Student: The target is ribosome-binding factor A from Chloroflexota: MAKPMTRRQKRVSELLRREICYLLKTKIKDPRLGFVTVTDVEVSFDLKDAYVYVSALEGAERKEEILEGLNSASGFLRRQIAEALRLKFIPRLKFLWDDSLERGQRIEKILRKLAEERNERGDSESP

The starting minibinder is: GLSEEELEERERFAQFNKGPLILMILIYQIVKKIPDEEERKRKAEEKRKELREVMESGEPDEEAERKLEKLRKKLKEELERVEEEARRR

Tutor: All structures and binding outcomes here are computed, not measured.

Student: Does Glu11Lys reduce the binder's predicted affinity?

Tutor: No, it seems steady. This reverses a charge in the binder's first helix, but neither version docks convincingly, so no contacts can be assigned. The starting design remains our baseline.

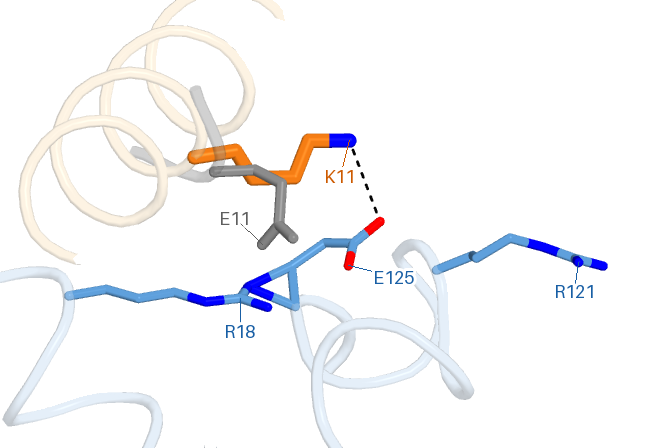
Glu11Lys with target Arg18, Arg121 and Glu125; close-ups show old side chains gray, new ones orange and target residues blue. These views use one predicted model apiece and draw its polar contacts as dashes; the text counts only contacts that most of the models share.

Student: Any binding benefit from Asn17Ile+Arg52Lys?

Tutor: None; it's a predicted liability. Helix 1 trades an amide for a branched hydrocarbon, while helix 2 keeps its positive charge. Without a reliable pose, the cause is unclear.

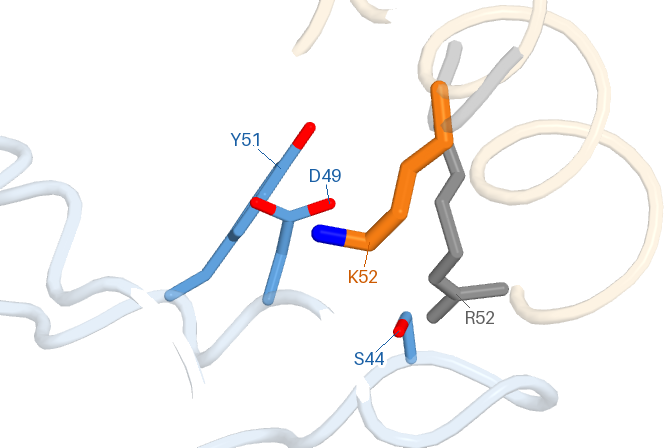
Arg52Lys with target Ser44, Asp49 and Tyr51, the old binder overlaid on the new pose.

Student: What is the net effect of Ala14Pro+Lys18Arg?

Tutor: A predicted loss in binding. Proline could disrupt helix 1, but docking stays uncertain and the two mutations can't be separated.

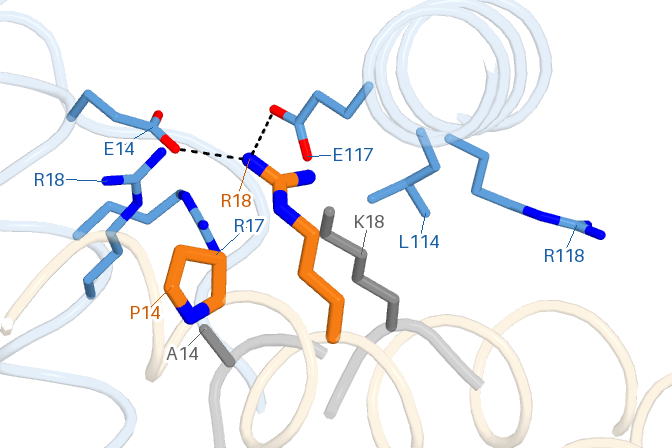
Ala14Pro+Lys18Arg with target Glu14, Arg17, Arg18 and Glu117.

Student: Tell me whether Arg10Val gains or loses affinity.

Tutor: It loses predicted affinity. A long, charged side chain in helix 1 becomes short and nonpolar, with no dependable contacts to explain the drop.

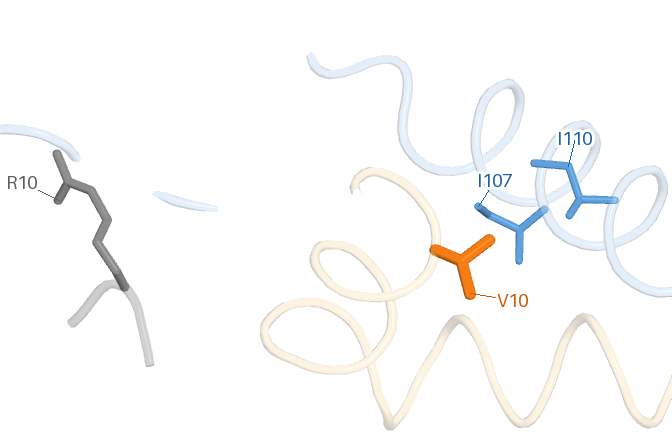
Arg10Val with target Ile107 and Ile110, the old binder overlaid on the new pose.

Student: If built, would Asn17Thr+Met24Leu beat the baseline?

Tutor: It's expected to fall short. Both helix 1 positions broadly keep their polarity and change shape, but the binder's placement is too uncertain to say why that hurts.

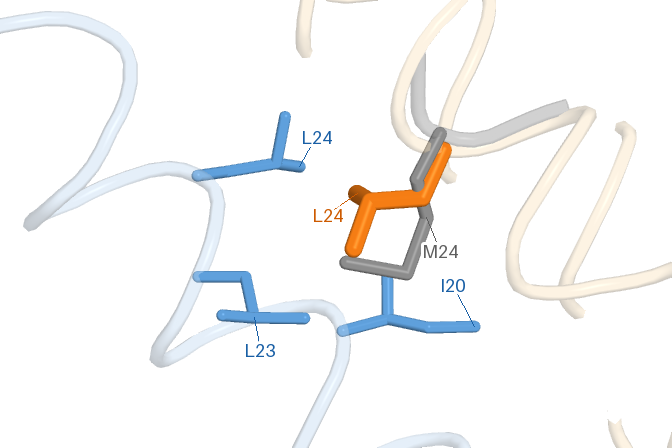
Met24Leu with target Ile20, Leu23 and Leu24, the old binder overlaid on the new pose.

Student: Does Arg10Trp reduce affinity?

Tutor: Yes, the prediction drops, still without a credible pose. Both a small and a bulky replacement fare worse, suggesting that arginine's charge or flexibility matters.

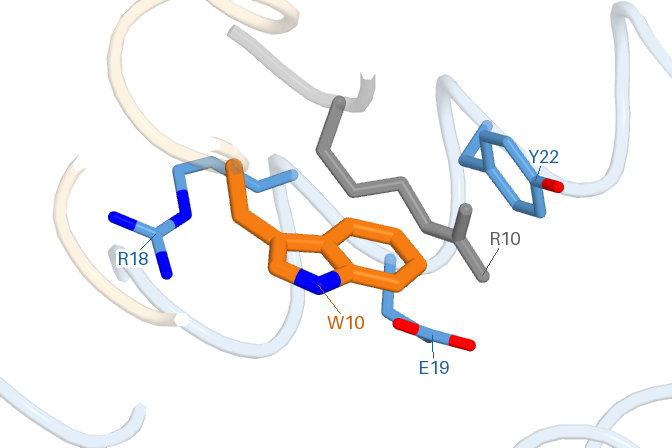
Arg10Trp with target Arg18, Glu19 and Tyr22.

Student: Any benefit from Arg72Asp?

Tutor: No predicted benefit, no harm. Reversing this charge in helix 3 leaves the docking unresolved.

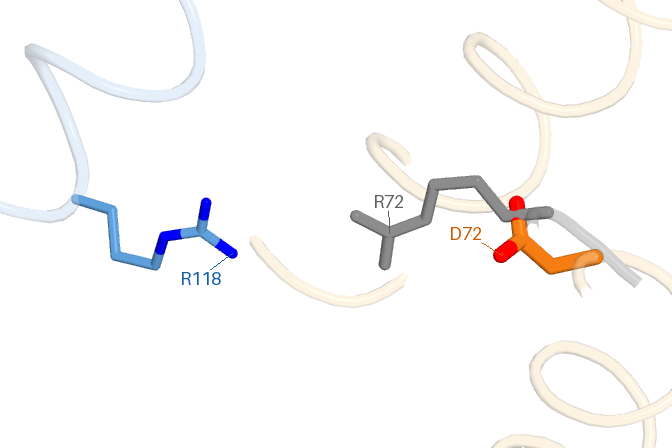
Arg72Asp with target Arg118.

Student: What is the net effect of Arg10Met+Met55Asp?

Tutor: A computed loss, with no trustworthy interface. Removing Arg10 again coincides with a decline, though the new charge in helix 2 could also contribute.

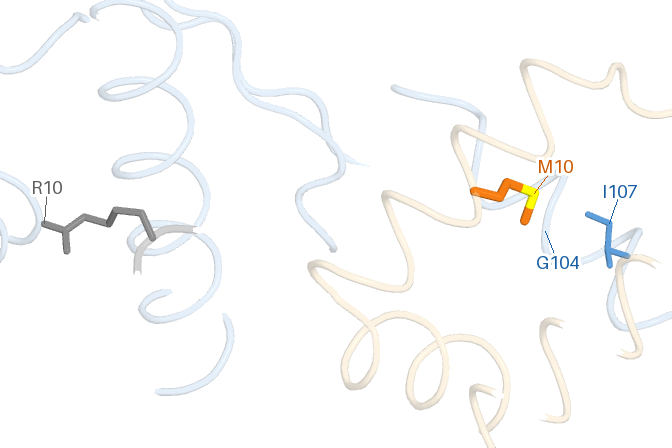
Arg10Met with target Gly104 and Ile107, the old binder overlaid on the new pose.

Student: Does Ile25Thr+Arg72His gain or lose affinity?

Tutor: Neither; predicted affinity is about unchanged. Helix 1 becomes more polar and helix 3 less positive, but a tie between uncertain poses says little about either position.

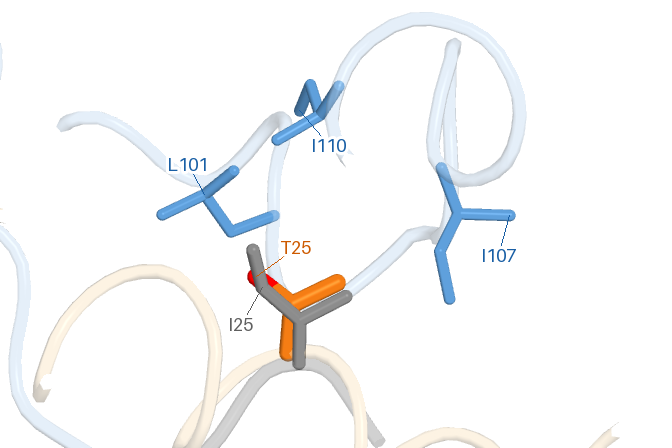
Ile25Thr with target Leu101, Ile107 and Ile110.

Student: Would Leu51Glu+Arg52Leu outperform the baseline?

Tutor: Probably not; it's predicted to bind worse. In helix 2, a nonpolar position becomes charged and its charged neighbor nonpolar. No reliable contacts reveal which matters.

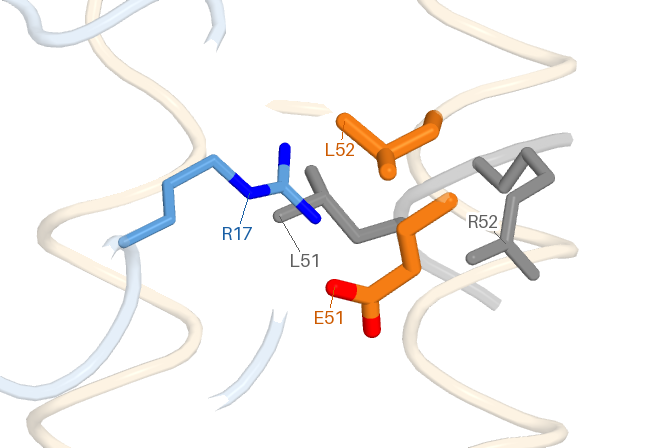
Leu51Glu+Arg52Leu with target Arg17, the old binder overlaid on the new pose.

Student: Does Tyr28Phe reduce affinity?

Tutor: No, predicted affinity increases, and a credible pose emerges. Phe28, in helix 1, rests against target Gly59, Leu101 and Glu102. Only a hydroxyl is removed, so I infer that a plain ring sits more easily beside the leucine, where burying a polar group could be costly. This becomes the baseline.

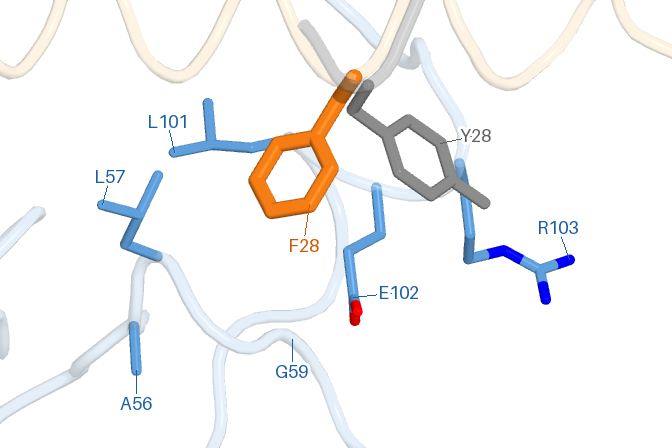
Tyr28Phe with target Leu57, Gly59, Leu101 and Glu102.

Student: Any benefit from Pro20Ile+Ala44Glu?

Tutor: Yes, a large predicted benefit. Neither original residue holds a steady target contact. Ile20 only grazes target Thr37, and Glu44, in helix 2, makes no lasting contact either.

The gains lie elsewhere. Binder Asn17 now meets target Cys21 and hydrogen-bonds to the backbone of Val38, while binder Leu21 settles against target Thr39. Binder Met24 loses target Leu57, and Phe28 loses target Gly59. Removing proline may let helix 1 seat better, though neither mutation is tested alone. Both carry forward.

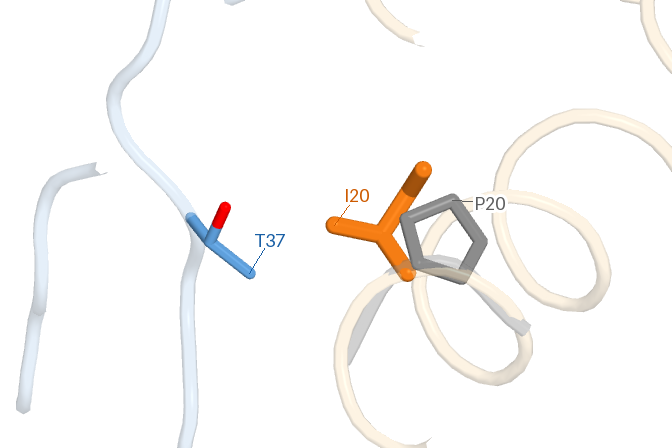
Pro20Ile with target Thr37.

Student: What is the net effect of Asn17Gln+Met24Gly?

Tutor: A large predicted loss. Gln17 merely brushes target Val36 and Thr37, giving up asparagine's Cys21 contact and backbone hydrogen bond. Gly24 has no side chain to replace methionine's packing against target Leu101. Binder Lys18, Leu21 and Arg48 lose contacts too. The longer amide may fit poorly, and glycine may loosen the helix; either could be responsible.

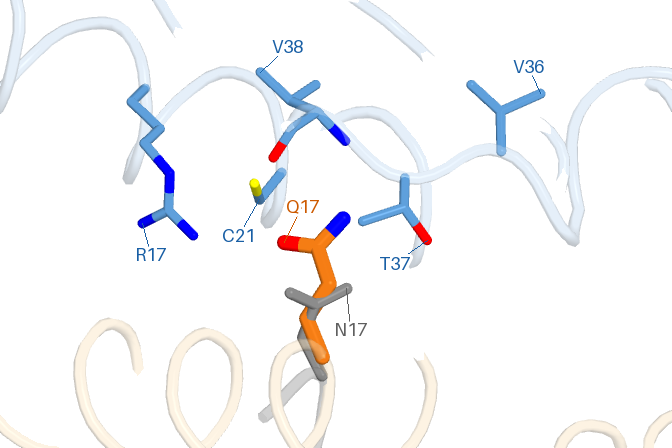
Asn17Gln with target Cys21, Val36, Thr37 and Val38.

Student: Tell me whether Arg10Tyr+Phe28Leu gains or loses affinity.

Tutor: It loses a great deal in the prediction. Arg10 lies against target Arg18 and Tyr22 and forms a salt bridge with Glu19. Tyr10 still touches Tyr22 and hydrogen-bonds to Glu19, but can't pair charges. Leu28 keeps target Leu101 and loses Glu102. Other contacts shift, with binder Met24 moving from Leu101 to Leu57. The lost salt bridge fits the earlier Arg10 results, though losing the ring at 28 may matter too.

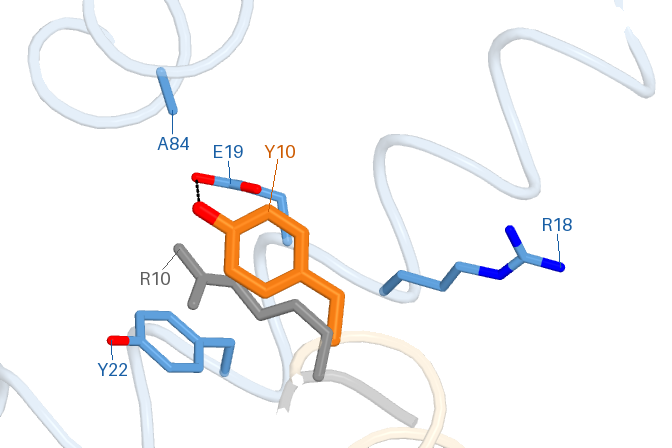
Arg10Tyr with target Arg18, Glu19 and Tyr22.

Student: If built, would Ala14Lys beat the baseline?

Tutor: Probably not; they're predicted to be even. Alanine skims target Arg18, whereas lysine packs against it and forms a salt bridge with target Glu14. Perhaps the nearby positive charge, or the cost of shedding water, cancels that gain. Ala14 stays.

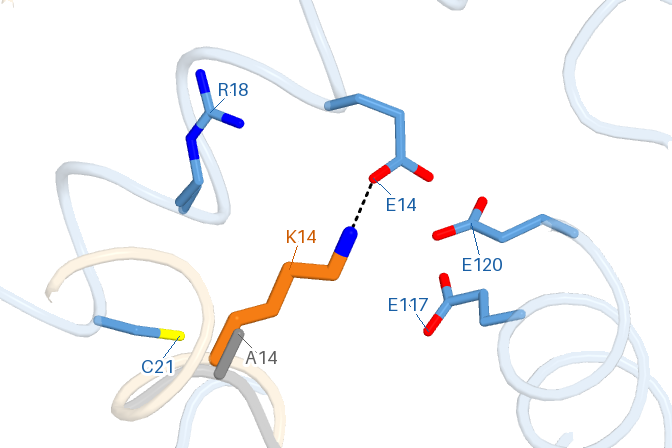
Ala14Lys with target Glu14, Arg18 and Cys21.

Student: Does Phe28Lys+Leu51Asn reduce affinity?

Tutor: Yes, predicted affinity falls sharply, and the pose becomes unreliable. In the baseline, Phe28 covers target Leu101 and Glu102, and Leu51 meets target Leu57. Charged and polar replacements plausibly suit those leucines poorly, although their shares of the loss are unknown.

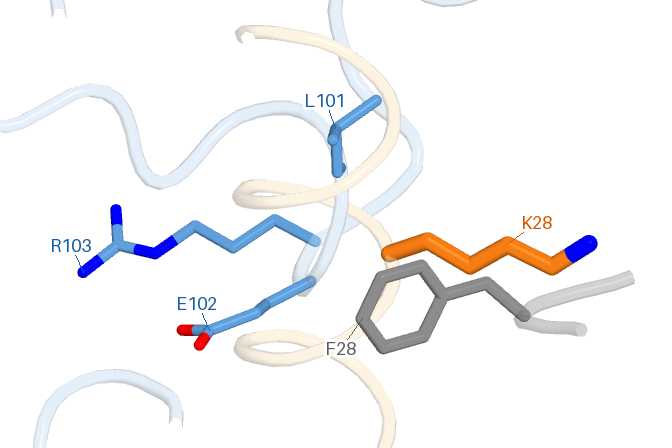
Phe28Lys with target Leu101, Glu102 and Arg103, the variant overlaid on the earlier pose.

Student: Any benefit from Glu9Arg+Lys18Gln?

Tutor: Yes, a predicted benefit. In helix 1, Arg9 keeps glutamate's packing against target Tyr22 and adds a hydrogen bond to it. Gln18 retains target Leu114 and swaps lysine's salt bridge with Glu117 for a hydrogen bond. Binder Arg10, Ala14 and Phe28 gain packing against target Glu19, Arg18 and Leu57 respectively, while binder Arg52 leaves Leu57. The helix may fit more snugly, but the credit belongs to the pair, which joins the baseline.

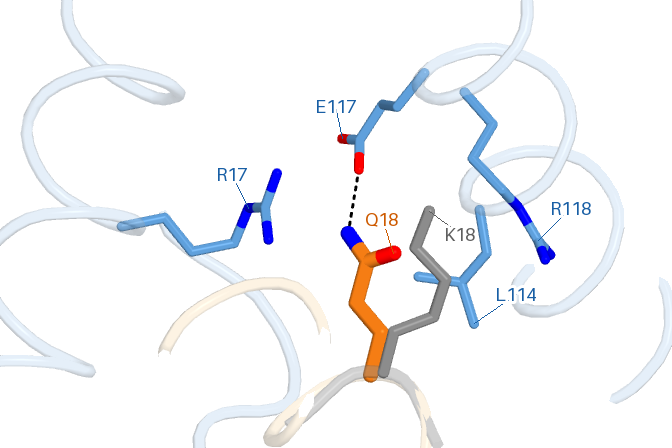
Lys18Gln with target Arg17, Leu114, Glu117 and Arg118.

Student: What is the net effect of Gly58Pro+Lys76Glu?

Tutor: A large predicted loss, leaving no dependable pose. Gly58, in a binder loop, only lightly touches target Lys25, and Lys76, in helix 3, has no steady target contact, so contacts don't explain it. Proline might strain the loop, or the charge reversal might unsettle the fold.

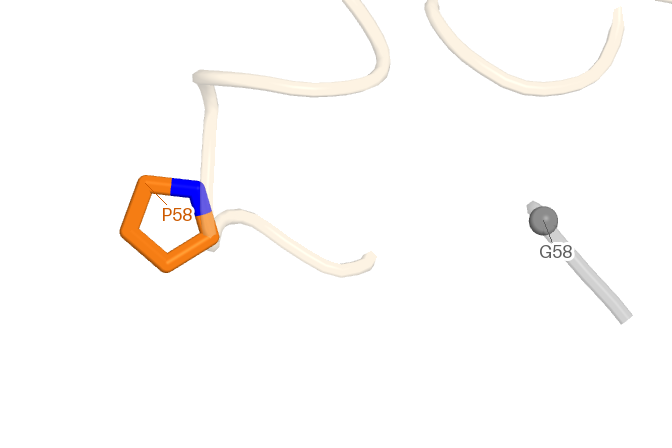
Gly58Pro, the variant overlaid on the earlier pose, with no target residue close enough to draw.

Student: Which design is best overall?

Tutor: The one carrying Glu9Arg+Lys18Gln+Pro20Ile+Tyr28Phe+Ala44Glu. It has a confidently modelled interface and is predicted to bind far better than the start.

Its sequence is: GLSEEELERRERFAQFNQGILILMILIFQIVKKIPDEEERKRKEEEKRKELREVMESGEPDEEAERKLEKLRKKLKEELERVEEEARRR

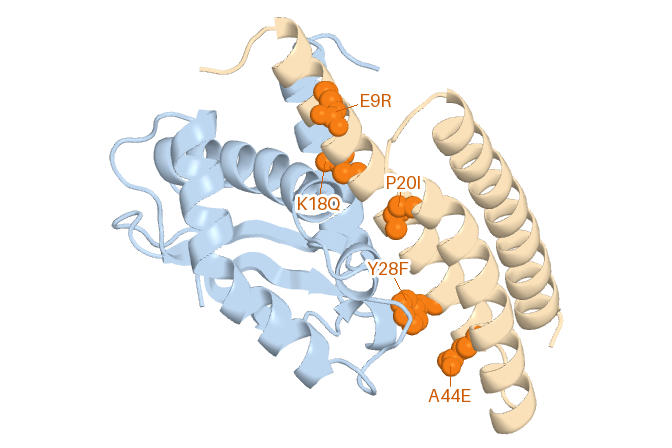
The whole final complex, with the target pale blue, the binder pale orange and side chains differing from the start as orange spheres.

Student: What does this target want from a binder?

Tutor: The predictions favor a long first helix with polar contacts at one end and nonpolar packing at the other. Binder Arg9 hydrogen-bonds to target Tyr22, Arg10 pairs with target Glu19, and Phe13 lies against target Tyr22, Lys25 and Thr26. Midway, Asn17's short amide reaches the target's Val38 backbone, and Gln18 bonds to target Glu117.

Farther along, binder Leu21, Met24, Ile25, Ile27 and Phe28 together cover target Leu57, Leu101, Ile107, Leu111 and Leu114. From helix 2, Arg48 and Leu51 also meet target Leu57, while Arg52, Met55 and Glu56 gather around target Phe35, with Arg52 bridging to target Glu58. Several of these roles rest on the final model alone.

The clearest single lessons are to prefer phenylalanine over tyrosine at 28 and to keep Arg10. With less certainty, because the mutations come in pairs, the predictions favor keeping Asn17 and avoiding glycine at 24, polar side chains at 28 and 51, and proline in helix 1 or at 58. An extra salt bridge alone need not improve predicted binding.